# Nanobody variants against a GIY-YIG domain-containing protein

Target, a GIY-YIG domain-containing protein: MAKPWFVYILHCSDDSLYTGITTNIERRLLEHNQGGVKSAKYTRNRLPVKMVHHEQCQCRSSATKREMAIKKLTKKKKLQLIAAS

Starting nanobody, numbered sequentially along its chain: EVQLVESGGGVVQPGGSLRLSCAASGFTLSDHILYWYRQAAGIERELIASIIGDTLIDYVDSVKGRFTISRDNSENTMYLQMNSLRAEDTGLYYCASGPKLSVISLRGLEKYWGQGTLVTVSS

All structures and binding outcomes here are computed predictions, not measurements.

## Hydrophobic contacts across the three CDRs

In CDR2, binder I52 rests against target H11, L79 and I82. Is I52L predicted to make the starting nanobody a better or a worse binder?

Result: A far better one, and it becomes the baseline, the design on which further mutations are made and judged. L52 keeps target H11 and trades the other two for V52, while binder V103 gains contacts with target N33, P48 and K50. Leucine's different branching probably lets the whole nanobody seat more snugly.

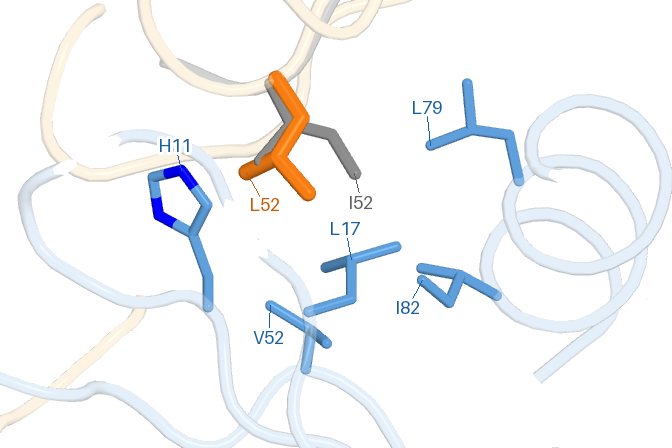
I52L near target H11, L17, V52, L79 and I82, with the old side chain gray, the new one orange and target residues blue. Only one of the repeated predictions is pictured each time, with dashes for its possible hydrogen bonds; a bond that most other predictions lack is treated as absent in the text.

Binder I33 in CDR1 touches target V52, and binder I104 in CDR3 grazes target L29. Weaker or stronger: predicted binding with I33M/I104M?

Result: Weaker, so the baseline stays. M33 lies against target L79 and I82 instead, M104 still only grazes target L29, and binder V103 loses target P48. Flexible methionine may fit less well than isoleucine, at either position.

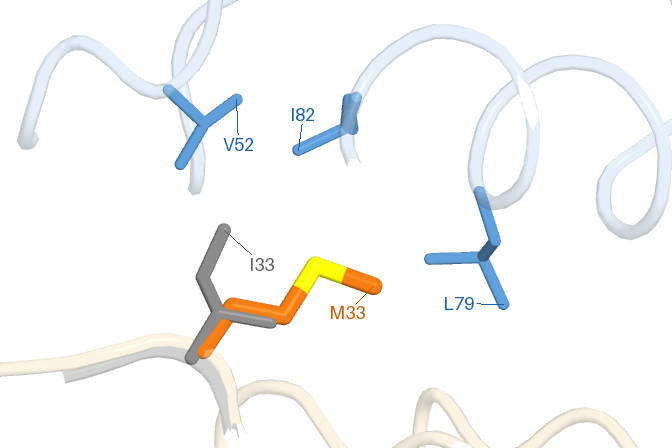
I33M with target V52, L79 and I82.

Binder L101 touches target K50 and V52, while binder V103 meets target P48 and K50 and has a backbone hydrogen bond to N33. Is L101D/V103Y expected to hold the target more firmly than the baseline does?

Result: No, far less firmly, and both mutations are dropped. No reliable binding arrangement emerges. Burying a charge, adding a bulky ring, or both could be responsible.

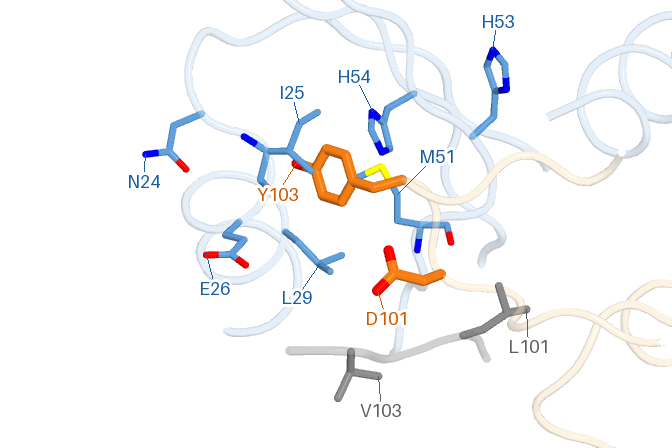
L101D/V103Y laid onto the baseline's pose, near target I25, E26, L29, M51 and H53.

Binder L106 in CDR3 leans on target I25. How does L106P affect the computed favourability of binding?

Result: It goes up, and L106P joins the baseline. P106 touches target I25, E26, L29 and M51, and binder V103 now also nestles against target N33. The compact ring may suit this helix surface while stiffening the loop.

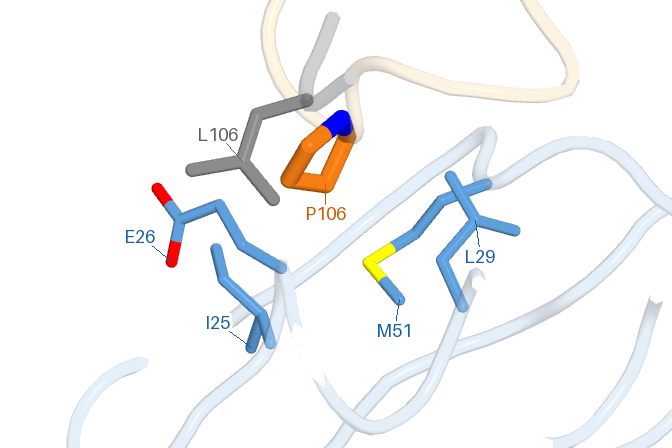
L106P with target I25, E26, L29 and M51.

Binder L52 sits against target H11 and V52, and binder I57 brushes target L79. Does L52N/I57A give a better or a worse predicted binder?

Result: A far worse one, which is discarded. The nanobody cannot be placed with confidence. A polar asparagine in a hydrophobic contact is the likelier cause, though I57A may contribute.

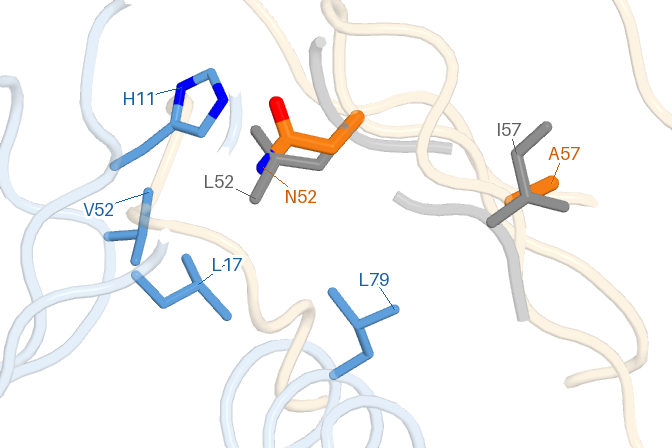
L52N/I57A laid onto the baseline's pose, with target H11, L17, V52 and L79.

## The base of CDR3

Binder P99 has no lasting contact with the target. Weaker or stronger: modelled binding with P99E?

Result: Much weaker, and the baseline stands. E99 only skims target M51, yet the nanobody shifts. Binder L101 loses target K50 and V52, and binder D58 loses target L79, although binder L52, I104 and L109 find new contacts. Removing proline may alter the loop's shape unfavourably in this sequence context.

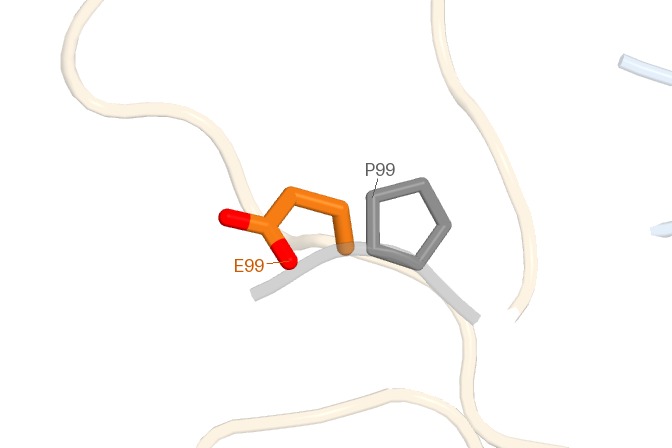
P99E, with no target residue close enough to draw.

Like P99, binder G98 makes no steady target contact. Is G98Q/P99E predicted to leave the target more firmly bound than the baseline does?

Result: Yes, more firmly, and both mutations are carried forward. Q98 lightly touches target I82, A83 and S85, while E99 has no steady partner. Binder K100 gains a hydrogen bond to target H11 and contact with K50, and binder L52 reaches target L79. Binder L101 leaves target K50 and V52, and binder V103 loses its hydrogen bond.

Since P99E alone is harmful, G98Q makes the difference when E99 is present, perhaps by reshaping the loop. Its effect alone is untested.

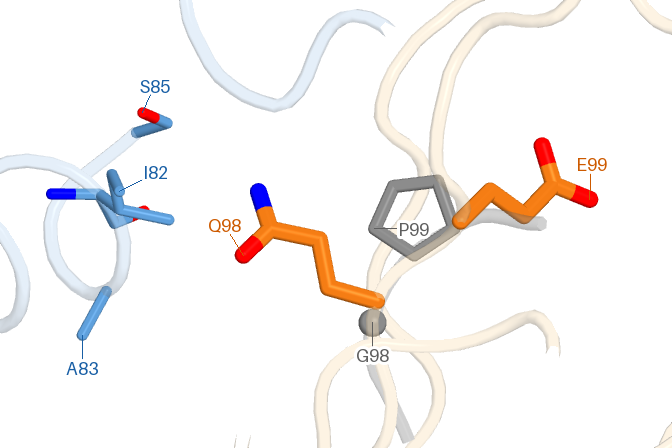
G98Q/P99E with target I82, A83 and S85.

## CDR2 and CDR3 along the target's strands

Binder L56 lies among target D15, L17, K75 and L79, and binder L109 covers target V52 and H53. What does L56Y/L109E do to the predicted favourability of binding?

Result: It goes down, so neither is kept. Y56 retains only target L17 and K75, E109 has no steady contact, and binder Y59 loses its backbone hydrogen bond to target K76. New contacts from binder S50, T55 and D58 apparently cannot make up for the leucines.

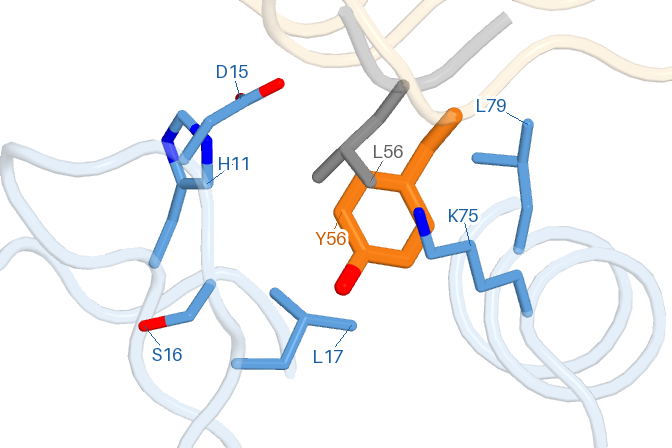
L56Y with target D15, L17, K75 and L79.

Binder D54 has a backbone hydrogen bond to target D15, with the two negative charges close together. Is the binder expected to be better or worse with D54K?

Result: Neither; it stays comparable, and the baseline keeps D54. K54 preserves the bond and removes the like-charge pairing. This suggests that the backbone matters more here than the charge.

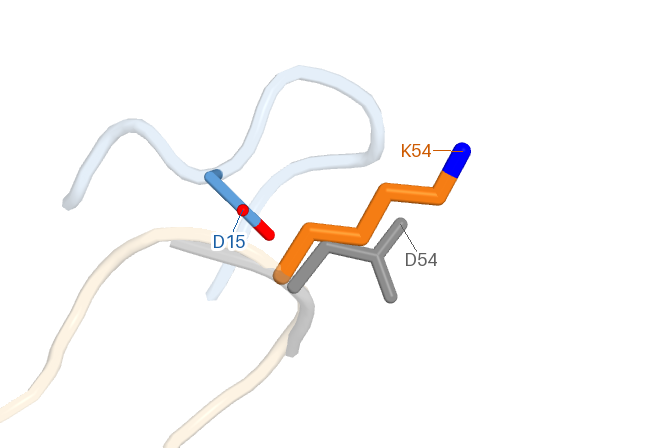
D54K with target D15.

Binder L101 now rests on target M51 and shares a backbone-to-backbone hydrogen bond with it, while binder L109 touches target V52 and H53. Weaker or stronger: computed binding with L101P/L109N?

Result: Far weaker, and the pair is set aside. P101 hardly reaches target M51, N109 hydrogen-bonds to the backbone of target S85 instead of covering the strand, and binder K100 sits near the like charge of target K50. Proline lacks an amide hydrogen and restricts the backbone, which may break the pairing, but the two mutations' effects cannot be separated.

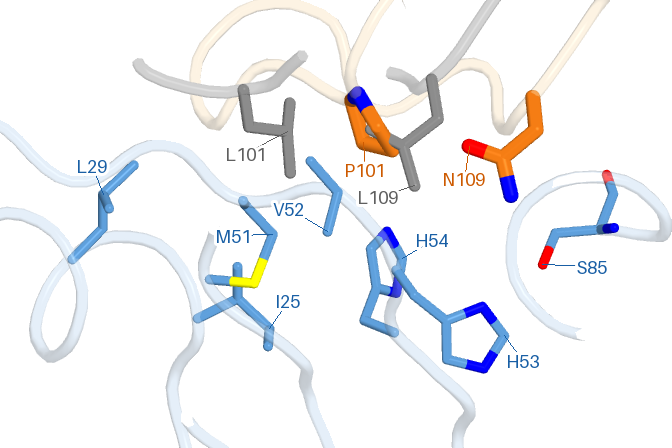
L101P/L109N with target M51, V52, H53 and S85.

Binder I57 only brushes target K75 and L79. Is I57Y modelled to hold the target more firmly than the baseline does?

Result: No, about as firmly, so I57 stays. Y57 makes the same light contacts, though binder L52 loses target V52. The position seems peripheral enough to accommodate a ring.

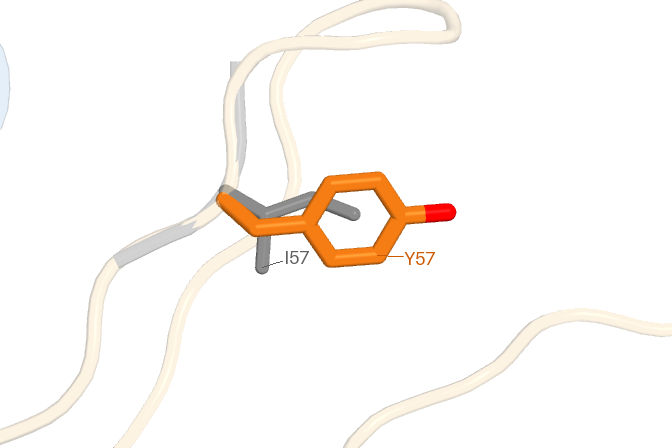
I57Y, with no target residue near enough to show.

Binder K100 hydrogen-bonds to target H11 and lies along target K50 and V52. How is the expected favourability of binding affected by K100R?

Result: It goes down, and lysine stays. R100 keeps those partners, but its charge lies near that of target K50. Binder I104 gains helix contacts, while binder L52, L101 and V103 lose packing against target V52, M51 and L30, respectively. Repulsion or arginine's broader tip may unsettle the fit.

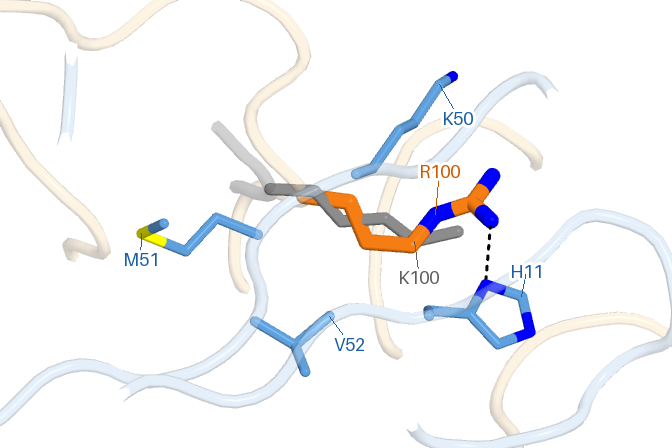
K100R with target H11, K50, M51 and V52.

## CDR1 and CDR2 around target V52 and L79

Binder L56 contacts target D15, L17, K75 and L79. Is L56P predicted to yield a better or a worse binder?

Result: A far worse one, which is not kept. P56 has no stable contact, and target K76 loses both its salt bridge with binder D58 and its hydrogen bond with binder Y59. Binder L52 also loses target V52, while binder L47 gains target A83. Proline probably distorts CDR2 as well as removing leucine's reach.

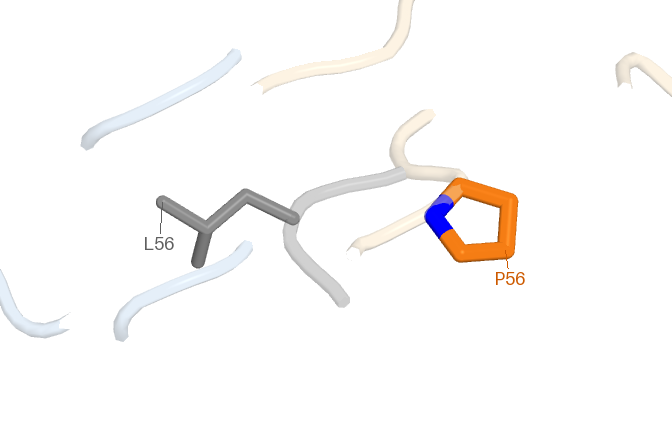
L56P, with the old binder laid onto the new pose and no target residue close enough to draw.

Binder I33 rests on target V52. Weaker or stronger: predicted binding with I33D?

Result: Much weaker, leaving the baseline unchanged. No dependable bound structure is found. Aspartate would likely have to shed water beside a valine that offers its charge nothing in return.

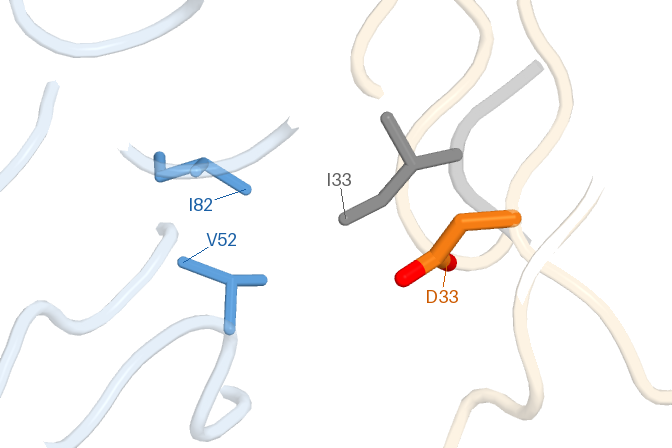
I33D with target V52 and I82.

Binder I33 meets target V52, and binder L56 spans target D15, L17, K75 and L79. Is I33W/L56S expected to grip the target more firmly than the baseline does?

Result: No, far less firmly, and both are dropped. The nanobody's placement is too uncertain to assign contacts. Tryptophan may crowd one site, and small, polar serine may underfill the other.

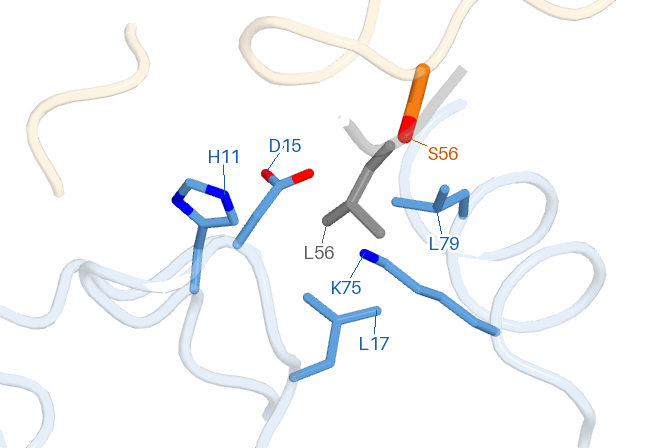
L56S with target H11, D15, L17, K75 and L79.

Binder L56 touches both charged target residues, D15 and K75, and hydrophobic ones, L17 and L79. How does L56E change the modelled favourability of binding?

Result: It goes down, so leucine stays. E56 keeps target D15 and K75 but loses both target leucines, and binder L52 loses target V52. No salt bridge forms, and the site appears to reward hydrophobic contact over charge.

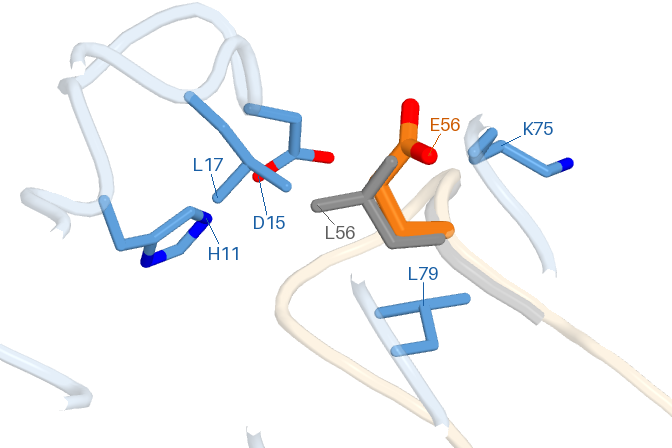
L56E with target H11, D15, L17, K75 and L79.

Binder S50 grazes target L79, which binder L56 touches along with target D15, L17 and K75. Does S50T/L56Y make a better or a worse predicted binder?

Result: A worse one, and the baseline holds. T50 has no steady contact, Y56 gives up target D15, which binder T55 picks up, and binder L52 loses target V52. Both designs containing L56Y fall behind, hinting that the ring fits poorly, though neither isolates it.

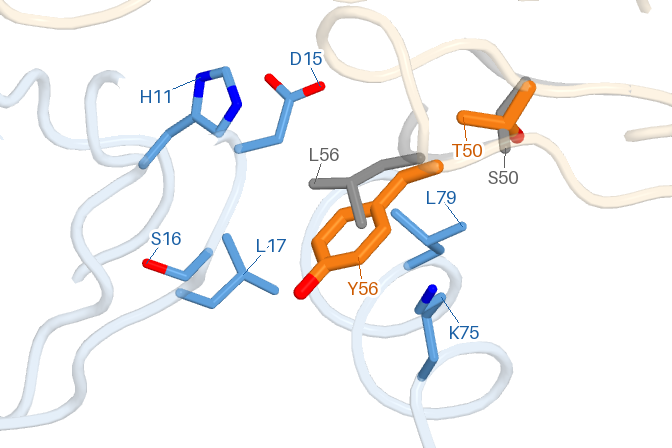
S50T/L56Y with target D15, L17, K75 and L79.

## The C-terminal side of CDR3

Binder L109 lies against target V52 and H53. Weaker or stronger: computed binding with L109V?

Result: Weaker, so L109 remains. V109 makes no lasting target contact. Valine is also hydrophobic but is probably too short to reach the strand.

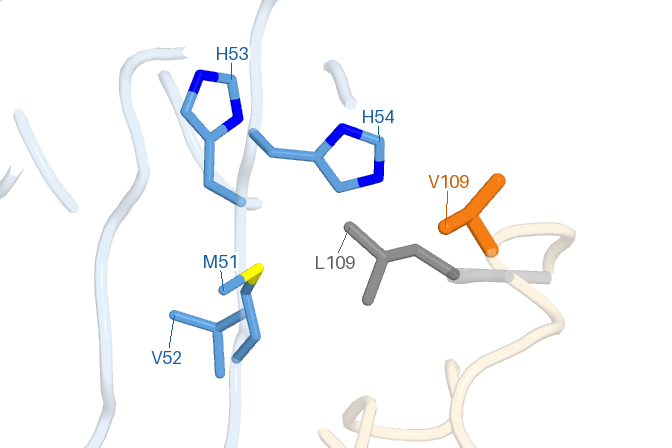
L109V with target M51, V52, H53 and H54.

Binder I33 touches target V52, and binder K111 hydrogen-bonds to the backbone of target A83. Is I33L/K111Y predicted to hold the target more firmly than the baseline does?

Result: No, far less firmly, and neither is adopted. With no trustworthy pose, contacts cannot explain the drop. Altered branching at position 33, loss of lysine's hydrogen bond, or both may matter.

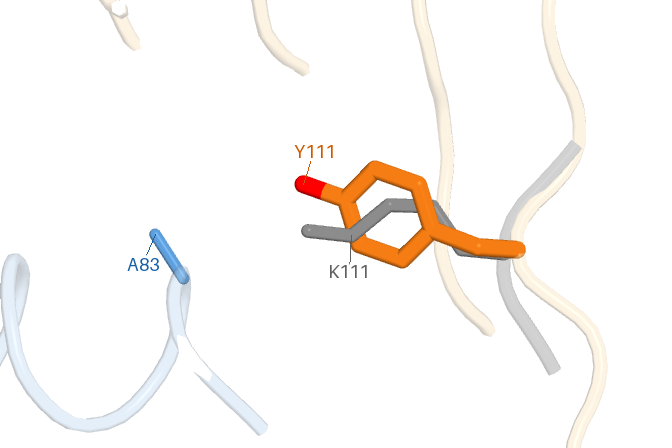
K111Y laid onto the baseline's pose, with target A83.

## What this target wants from a binder

The best design overall carries I52L/G98Q/P99E/L106P. It is predicted to bind far better than the start, through a confidently modelled interface.

Its sequence: EVQLVESGGGVVQPGGSLRLSCAASGFTLSDHILYWYRQAAGIERELIASILGDTLIDYVDSVKGRFTISRDNSENTMYLQMNSLRAEDTGLYYCASQEKLSVISPRGLEKYWGQGTLVTVSS

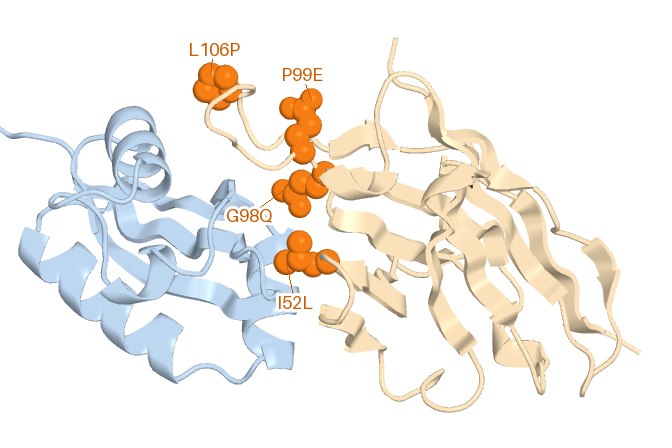
The whole final complex, with the target pale blue, the binder pale orange and side chains that differ from the start as orange spheres.

The predictions favor aliphatic side chains of the right length and shape over the target's strands and nearby helix. Binder I33 and L109 sit on target V52, binder L52 spans target H11, V52 and L79, and binder L56 reaches target L17 and L79.

In CDR3, they favor lysine over arginine at 100, where it bonds to target H11, and glutamine at 98 alongside glutamate at 99. Proline is preferred to leucine at 106, perhaps for loop shape, since it is not among the main contacts of the best design. That design also retains binder L101 paired with target M51, and binder V103 against target L29, L30 and N33.

Polar contacts complete the modelled interface: binder D54 and T55 bond to target D15, binder D58 and Y59 to target K76, and binder K111 to target A83. D54K and I57Y are tolerated without predicted gain.

The predictions disfavor acidic residues at binder positions 33 and 56, proline at 56, the shorter valine at 109, and P99E without G98Q. Other replacements at 33, asparagine at 52, tyrosine at 56, and aspartate or proline at 101 also look risky, though that evidence comes only from paired mutations.